The target is thioredoxin from Gammaproteobacteria: MTNQVIKLNDQNFESLNKKDAKLVVRLWAEWCAPCQMMSPIYEQVADNLADENIIMGELNIDDFPSVAAKLAVRSIPTVVVFKNGKEINRSVGMMPAPELQALILKD

The starting antibody Fv, with its heavy chain (HC) and light chain (LC) each numbered sequentially, is: VH: EVQLVQSGAEVKKPGSSVKVSCKASGYTSSYVFMHWVRQAPGQGLEWIGEILTAILKTNYNQKFKDRATLTVDKSTSTAYMELSSLRSEDTAVYYCAREPLEGGINTESGIWGQGTLVTVSS VL: DIQMTQSPSSVSASVGDRVTITCKASQGINNDLAWYQQKPGKSPKLLIYAASSLQSGVPSRFSDSGSGTDFTLTISSLQPEDFATYFCQQFYGTSHTFGGGTKVEIK

The two are predicted to dock like this:
């Protein structure tokens, strides 16, 4: 069973961030080559965490710049981890799957 | 390829205003932090402010907050910096610069305009 | 505002020398630092962003180190085209302050 990466927008970001689950947000853009290289890594991690209470999402910063600005994004790719509506972890740049998985699972 | 092309040199009198333009040629992202920086003759670099072009959110160096105005015309992909109440010490080269947004390695970002000399003299 | 103290103000060195330039922030700035090269009559050129990301087309002889408050730019083997003034800039605070600059002169 795979864990589908959810395409976030200004509406579902807020509602998903209220759920009793971790919300993981990958910030990306079409012109960002490192972001494109990270996509298969992010999908692999989503699959690896399919049995966890974790929502894996991604947000295109060009399509939803107000959400990106709210998250204070100044570099991409960026991964932000939320728990109970609060940011608990963040990492900037590409990272291999084990490091990304550790970032997400850390409390 | 993205380039930043600035308007030409200006000579201004004290007390007047100047508006420098910075046009992005080539296509750029809507989520861009555009910075304005100046350099007085023989001096270092001084940050004036930034604008997040997608939502027009500005942030200013406190020194310039009352005199500088950063704007963007999205239809022409042109950023503007206006500086009012000019004094002789405002004589400088004014640069626009695009903030790099790509983390990680070896991405091509951090583009600067060619600079605009503004001379303030009586 | 966060003050950036850059040293030395100038250095005279030979081709092949190792040149080290330092910037010290008045408070912790994590890795939110950039290094620029400026040649006479030209606009600044970004060398290193976020204290580790060497920009495309920048020779590998340029590197940086440090975090927090103390940062170093190193040119491992100085070349004639490296004659320039070098600036650091922090972007951690609301005002993105520059160091005073270091002029590198080739003997």
């Amino acid at each position: 069973m795979t864990n589908q990466v959810i395409k976030l927008n200004d509406q579902n970001f807020e509602s998903l961030n209220k759920k009793d689950a971790k919300l993981v947000v990958r910030l990306w853009a079409e012109w960002c080559a490192p972001c494109q290289m990270m996509s298969p890594i992010y999908e692999q991690v989503a699959d690896n965490l399919a049995d966890e209470n974790i929502i894996m999402g991604e947000l295109n910063i060009d399509d939803f710049p107000s959400v990106a600005a709210k998250l204070a994004v100044r570099s991409i790719p960026t991964v932000v981890v939320f728990k109970n509506g609060k940011e608990i972890n963040r990492s900037v740049g590409m990272m291999p799957a084990p490091e990304l998985q550790a970032l997400i699972l850390k409390d | 390829e993205v380039q930043l092309v600035q308007s030409g040199a200006e000579v201004k009198k004290p007390g007047s205003s100047v508006k420098v333009s910075c046009k992005a040629s080539g296509y750029t992202s809507s989520y861009v932090f555009m910075h304005w920086v100046r350099q007085a003759p023989g001096q270092g670099l001084e940050w004036i402010g930034e604008i997040l072009t997608a939502i027009l959110k500005t942030n200013y160096n406190q020194k310039f907050k009352d005199r500088a105005t950063l704007t963007v015309d999205k239809s022409t992909s042109t950023a503007y910096m206006e500086l009012s109440s000019l004094r002789s010490e405002d004589t400088a080269v004014y640069y626009c610069a695009r903030e790099p947004l790509e983390g990680g390695i070896n991405t091509e970002s951090g583009i600067w305009g060619q600079g605009t000399l503004v001379t303030v003299s009586s | 505002d966060i003050q950036m103290t850059q040293s030395p103000s100038s250095v005279s060195a030979s081709v092949g020398d190792r040149v080290t330039i330092t910037c010290k922030a008045s408070q912790g700035i994590n890795n939110d630092l950039a290094w620029y090269q400026q040649k006479p009559g030209k606009s600044p050129k970004l060398l290193i962003y976020a204290a580790s990301s060497l920009q495309s087309g920048v020779p590998s002889r340029f590197s940086d180190s440090g975090s927090g408050t103390d940062f170093t730019l190193t040119i491992s083997s100085l070349q004639p085209e490296d004659f320039a003034t070098y600036f650091c800039q922090q972007f951690y605070g609301t005002s993105h302050t520059f160091g005073g600059g270091t002029k590198v002169e080739i003997k």

All structures and outcomes described here are computed predictions, and none has been measured in an experiment.

The first variant, HC F33Y/E102V, outperforms the starting design in silico and becomes the incumbent, the design on which further changes are made. In CDR-H3, HC E102 rests against target C32, whereas valine also reaches target W31 and P34. That largely nonpolar patch plausibly suits a branched hydrocarbon better than a carboxylate. In CDR-H1, HC Y33 lies against target R74 just as phenylalanine does, while HC L101 shifts from target R74 to I61. The valine offers the more visible explanation, but the changes arrive together and neither can take sole credit.

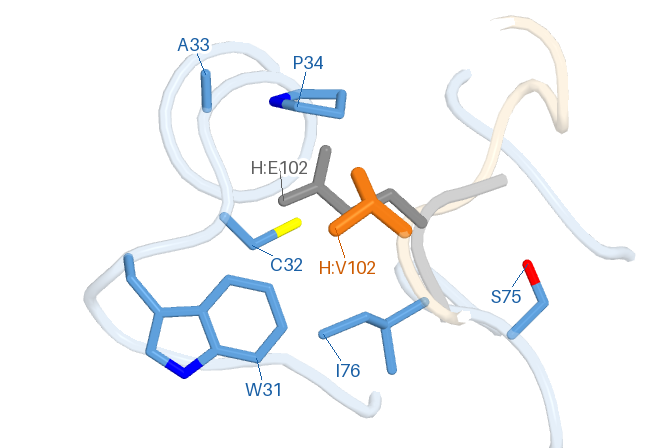
HC E102V is shown with the old side chain in gray, the new one in orange, and target residues including W31, C32 and P34 in blue. Only one of the repeated predictions is pictured each time, with dashes for its possible hydrogen bonds; the discussion ignores those that don't recur across predictions.

LC N31Y, in CDR-L1, is predicted to be tolerated, with no clear gain or loss. Neither asparagine nor tyrosine makes lasting contact with the target, so the added ring presumably has nothing to engage. The incumbent stays as it is.

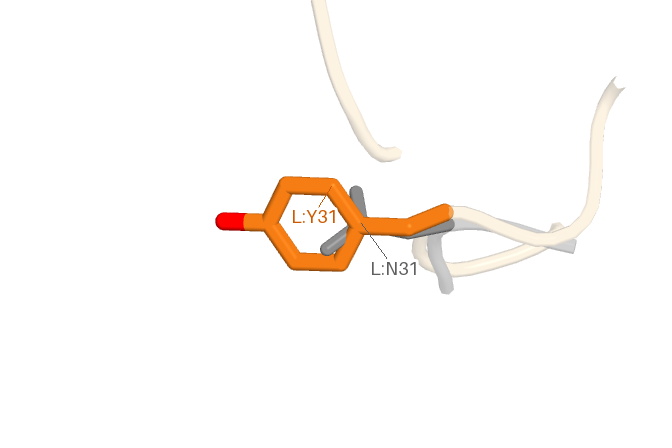
LC N31Y is shown with no target residue near enough to draw.

HC Y31T, in CDR-H1, underperforms the incumbent by a wide margin in silico. The tyrosine nestles among target I61, P65, A68, A69 and V73, and hydrogen bonds to the backbone of target A68, A69 and V73. With threonine, the antibody can no longer be placed reliably on the target. Threonine also carries a hydroxyl, but it is probably too short to reach those backbone groups or fill the space left by the ring. Tyrosine is kept.

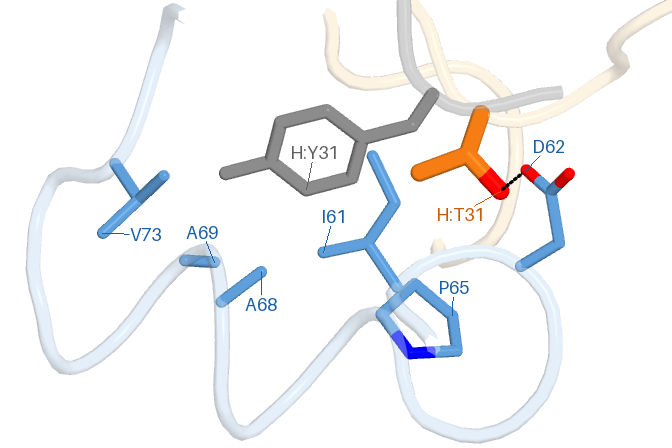
HC Y31T is shown with target I61, D62, P65, A68, A69 and V73.

The next variant, HC H35A, is predicted to be strongly damaging and is set aside. This CDR-H1 histidine only grazes target R74, and alanine makes no persistent contact. The effects appear elsewhere: HC S29 lets go of target W31 and D62, and HC Y31 loses its hydrogen bond to target A68, while HC S30 picks up target D62 and HC L101 meets target R74. The histidine may therefore support the loops that do the binding, despite making so little contact itself.

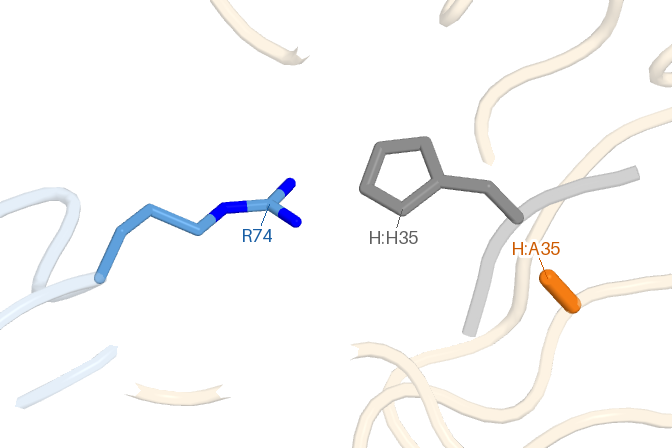
HC H35A is shown beside target R74.

HC G103A, in CDR-H3, is predicted to be advantageous and is carried forward. Glycine uses its backbone to hydrogen bond with target S75 and I76. Alanine keeps the main-chain pairing with target I76, but both it and HC L101 give up their hydrogen bonds to target S75. These contacts do not explain the gain. One possibility is that alanine, being less flexible than glycine, steadies the loop in a useful shape.

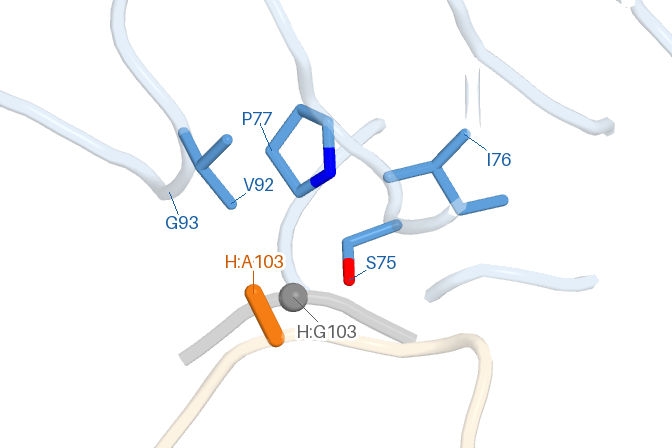
HC G103A is shown with target S75, I76, P77, V92 and G93.

With HC V102G/S109M, both in CDR-H3, the design greatly underperforms in silico, and the pair is discarded. Valine covers target W31, C32 and P34, whereas glycine merely brushes W31. The antibody shifts on the target, and HC L101 loses its contacts with target I61 and S75 along with its main-chain bond to I76. HC position 109 has no stable target contact as serine or methionine. Losing the valine side chain and loosening the loop is a likely cause, although an indirect effect of the methionine cannot be excluded.

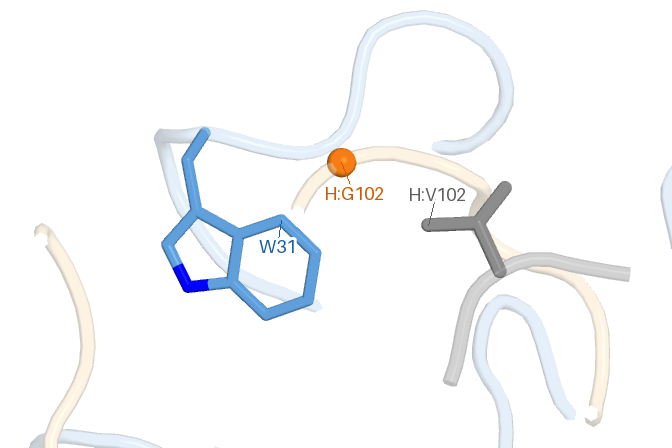
HC V102G is shown near target W31, with the old binder laid onto the new pose.

HC Y31E is predicted to be severely damaging. The incumbent's tyrosine provides both nonpolar contact and backbone hydrogen bonds in the site around target I61, P65 and V73, and the glutamate variant yields no dependable binding arrangement. A carboxylate is costly to bury and cannot donate a hydrogen bond to a backbone carbonyl. Together with the threonine result, this suggests that polarity is no substitute for a ring with a hydroxyl at its tip. Tyrosine again stays.

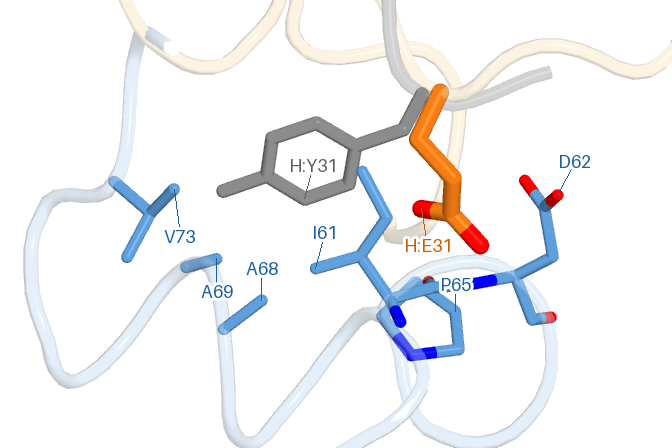
HC Y31E is laid onto the earlier design's pose, with target I61, D62, P65, A68, A69 and V73.

The variant HC M34S/A54L underperforms sharply in silico and is not kept. In the incumbent, HC M34 in CDR-H1 has no regular contact with the target, while HC A54 in CDR-H2 sits against target P65. The variant's placement is too uncertain for new contacts to be read. Position 34 usually points into the antibody core, where serine could leave a cavity, and leucine could crowd target P65. Either or both may be responsible.

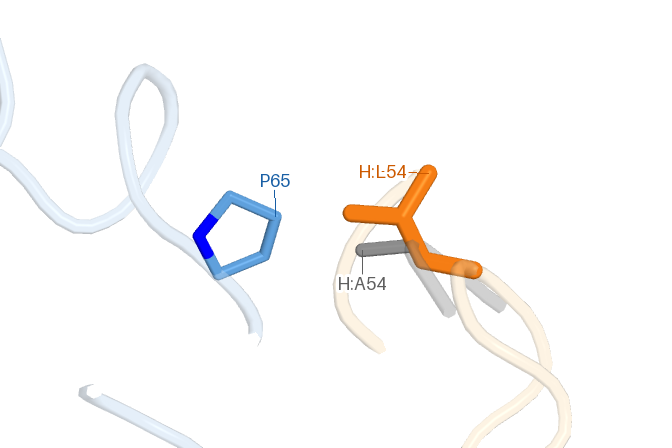
HC A54L is shown beside target P65.

HC E99D, in CDR-H3, is predicted to be highly damaging, so glutamate remains. Both acids form a salt bridge with target R74, but the neighboring contacts rearrange. The main-chain bond to target I76 passes from HC L101 to HC V102, which leaves target W31 and C32. HC A103 now meets target C32, and HC L101 meets target R74. Aspartate is one methylene shorter, and holding the salt bridge with less reach may pull the loop out of register. Conserving a charge does not guarantee conserving an interface.

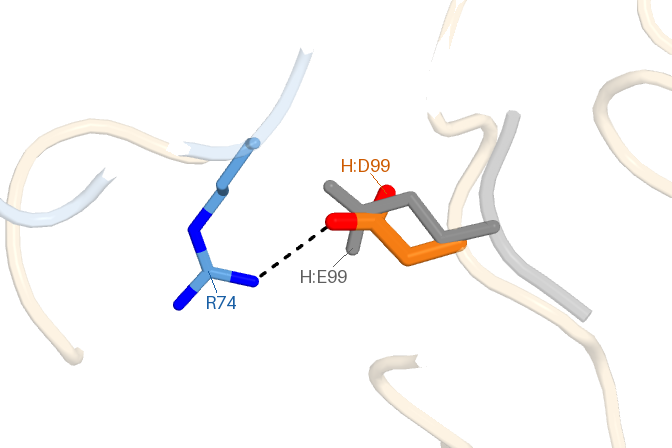
HC E99D is shown with target R74.

HC S29R, in CDR-H1, outperforms the incumbent in silico and replaces it. Serine touches target W31 and hydrogen bonds to target D62. Arginine keeps the tryptophan contact, and the bond to target D62 passes to neighboring HC S30. Meanwhile, HC Y31 loses its hydrogen bond to target A68 and its packing against V73. The contacts alone show no obvious net gain, but a long, positive side chain may lie favorably along the indole ring and complement the nearby acid.

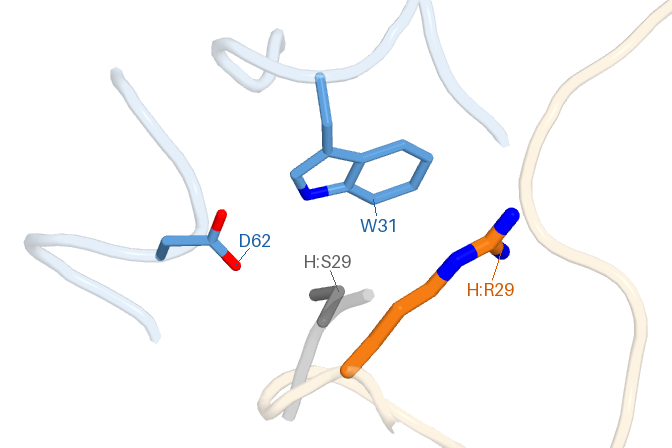
HC S29R is shown with target W31 and D62.

At the same position, HC R29F is predicted to be very damaging. Arginine lies against target W31, but with phenylalanine no convincing complex emerges, so the cause cannot be traced to a specific contact. Since serine and arginine both support a modelled interface, this position may need a polar side chain, or may be unable to accommodate a rigid ring. Arginine is retained.

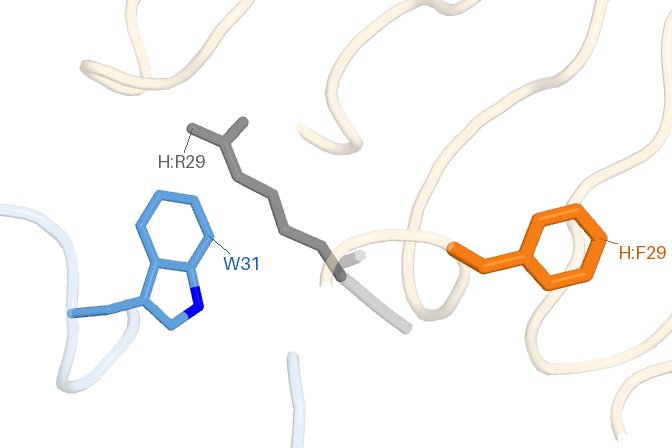
HC R29F is laid onto the earlier design's pose, beside target W31.

HC E99Y heavily underperforms in silico and is dropped. Tyrosine still leans on target R74 but cannot reproduce the glutamate's salt bridge. HC S30, A54 and L101 also lose contacts with target D62, P65 and I61, respectively. New contacts appear, including HC P100 with target S75 and LC N30 with target R90, but they seem unable to offset the missing charge and the disturbance from a bulkier side chain.

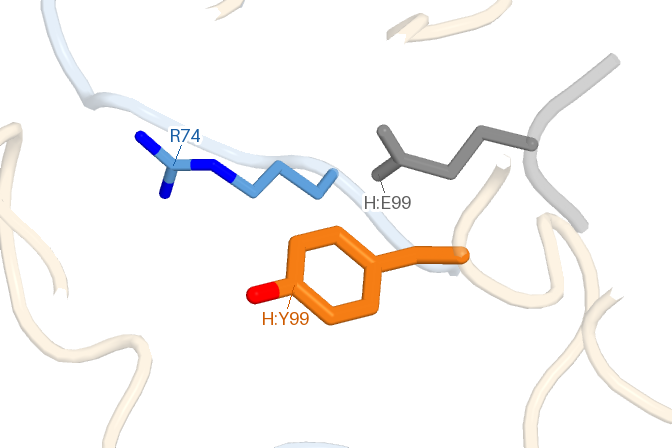
HC E99Y is shown with target R74.

In CDR-H2, HC A54E is predicted to be strongly damaging, and alanine stays. Glutamate touches target P65 as alanine does, and the rest of the interface is unchanged, so the contacts do not account for the loss. A possible reason is the cost of holding a larger, charged group against proline, close in sequence to the acidic target D62 and D63.

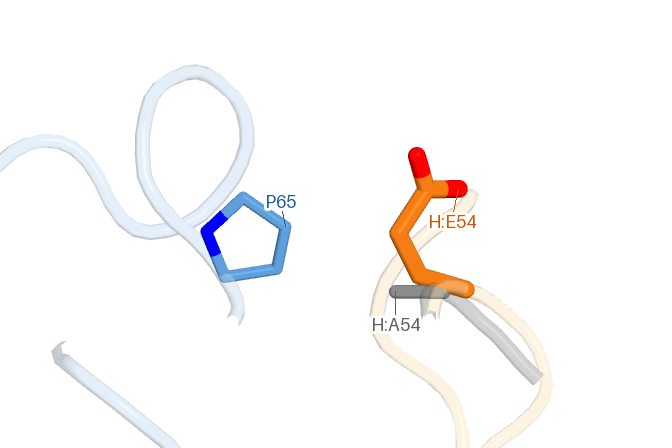
HC A54E is shown beside target P65.

HC A54S performs about level with the incumbent in silico. Serine preserves the contact with target P65, although HC S30 loses its hydrogen bond to target D62. Alongside the glutamate variant and the pair containing leucine, this suggests that the position favors a small side chain and can accept a hydroxyl. With no clear advantage, serine is not adopted.

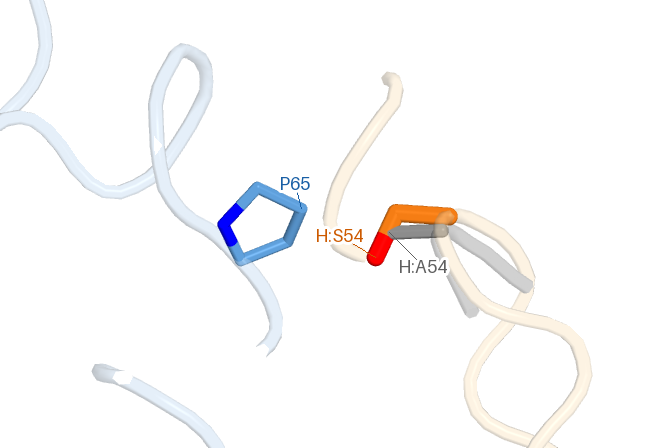
HC A54S is shown beside target P65.

HC E50Y, also in CDR-H2, underperforms by a large margin in silico. Glutamate forms a salt bridge with target R74, whereas tyrosine finds no lasting partner. CDR-H3 also slips, with HC L101 losing target I61 and its main-chain bond to I76, and HC V102 losing target W31. HC Y31 gains contacts with target A68, A69 and V73, apparently too little to compensate. The salt bridge probably helps position the wider interface, and the incumbent keeps it.

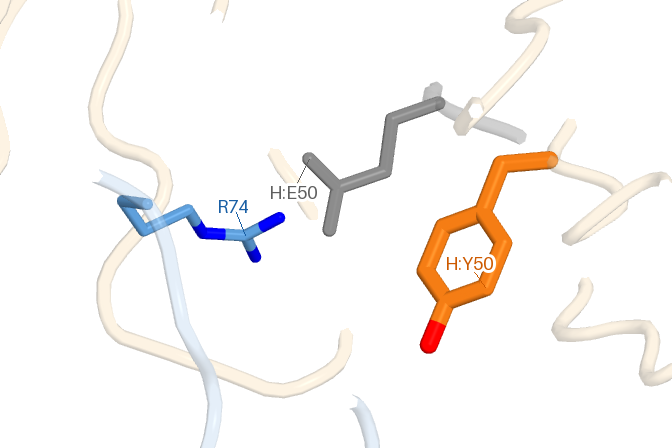
HC E50Y is shown with target R74.

HC E99T is predicted to be severely damaging and is rejected. Glutamate both lies against target R74 and pairs with its charge, while the short, neutral threonine no longer engages the target. Taken together, the aspartate, tyrosine and threonine variants imply that this position needs both a negative charge and the reach of glutamate.

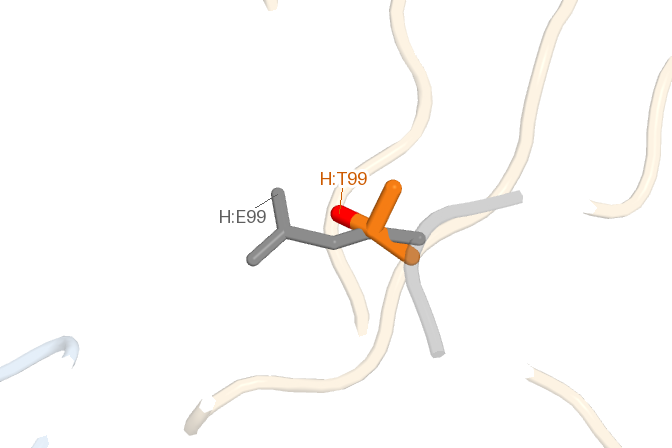
HC E99T is shown with the old binder laid onto the new pose and no target residue near enough to draw.

In CDR-L3, LC H96Y is predicted to be tolerated, leaving the design about where it is. Histidine only skims target R74, and tyrosine forms a hydrogen bond with it. That arginine is already paired with HC E50 and E99, so a further polar partner may add little beyond the water it displaces. The incumbent is unchanged.

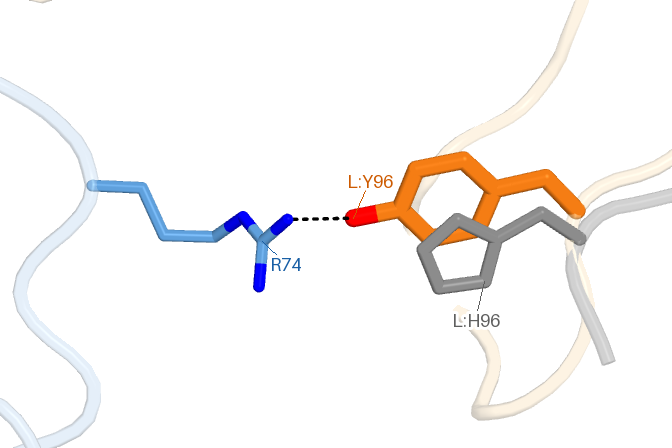
LC H96Y is shown with target R74.

The variant HC Y33V/LC Y49T greatly underperforms in silico, and neither change is kept. In the incumbent, HC Y33 rests against target R74, and the framework residue LC Y49 lightly touches target R74 and S75. With both rings replaced by short, branched side chains, the antibody has no reliable placement. The aromatic surroundings of target R74 may be important, but this variant cannot show which tyrosine matters more.

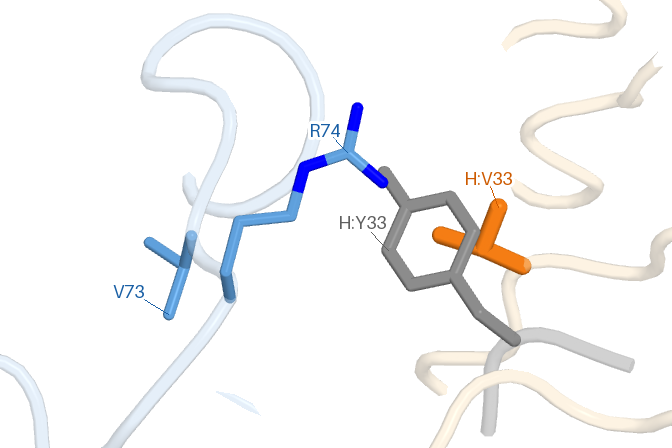
HC Y33V is shown with target V73 and R74.

The best design overall carries HC S29R/F33Y/E102V/G103A with the LC unchanged. It far outperforms the starting design in silico, and its interface is predicted with confidence.

Its sequence is: VH: EVQLVQSGAEVKKPGSSVKVSCKASGYTRSYVYMHWVRQAPGQGLEWIGEILTAILKTNYNQKFKDRATLTVDKSTSTAYMELSSLRSEDTAVYYCAREPLVAGINTESGIWGQGTLVTVSS VL: DIQMTQSPSSVSASVGDRVTITCKASQGINNDLAWYQQKPGKSPKLLIYAASSLQSGVPSRFSDSGSGTDFTLTISSLQPEDFATYFCQQFYGTSHTFGGGTKVEIK

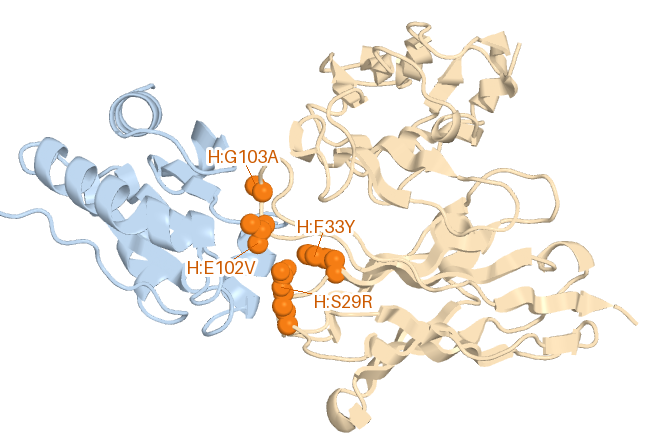
The final complex is shown with the target in pale blue, the binder in pale orange, and the side chains of HC S29R/F33Y/E102V/G103A as orange spheres.

Against this thioredoxin, the predictions favor an interface carried by the HC. Target R74 is best met by glutamates at HC 50 and 99, with an aromatic ring alongside at HC 33. The site around target I61, P65 and A68 favors tyrosine at HC 31, which also hydrogen bonds to the backbone of target V73. Next to it, a small residue at HC 54, alanine or serine, fits against target P65, while HC I55 covers target P65 and S66.

Around target W31, C32 and P34, the favored design places a nonpolar valine at HC 102, flanked by HC L101 and A103, whose backbones pair with target I76. Arginine is the preferred residue among those tried at HC 29, lying against target W31 while HC S30 bonds to target D62.

The predictions argue against shortening or neutralizing the acid at HC 99, neutralizing HC 50, removing the ring at HC 31, or putting phenylalanine at HC 29 or glutamate at HC 54. They also favor keeping HC H35 despite its slight contact and, on the weaker evidence of paired changes, HC M34, Y33 and V102 and LC Y49. Added tyrosines at LC 31 and 96 bring no clear gain in predicted binding.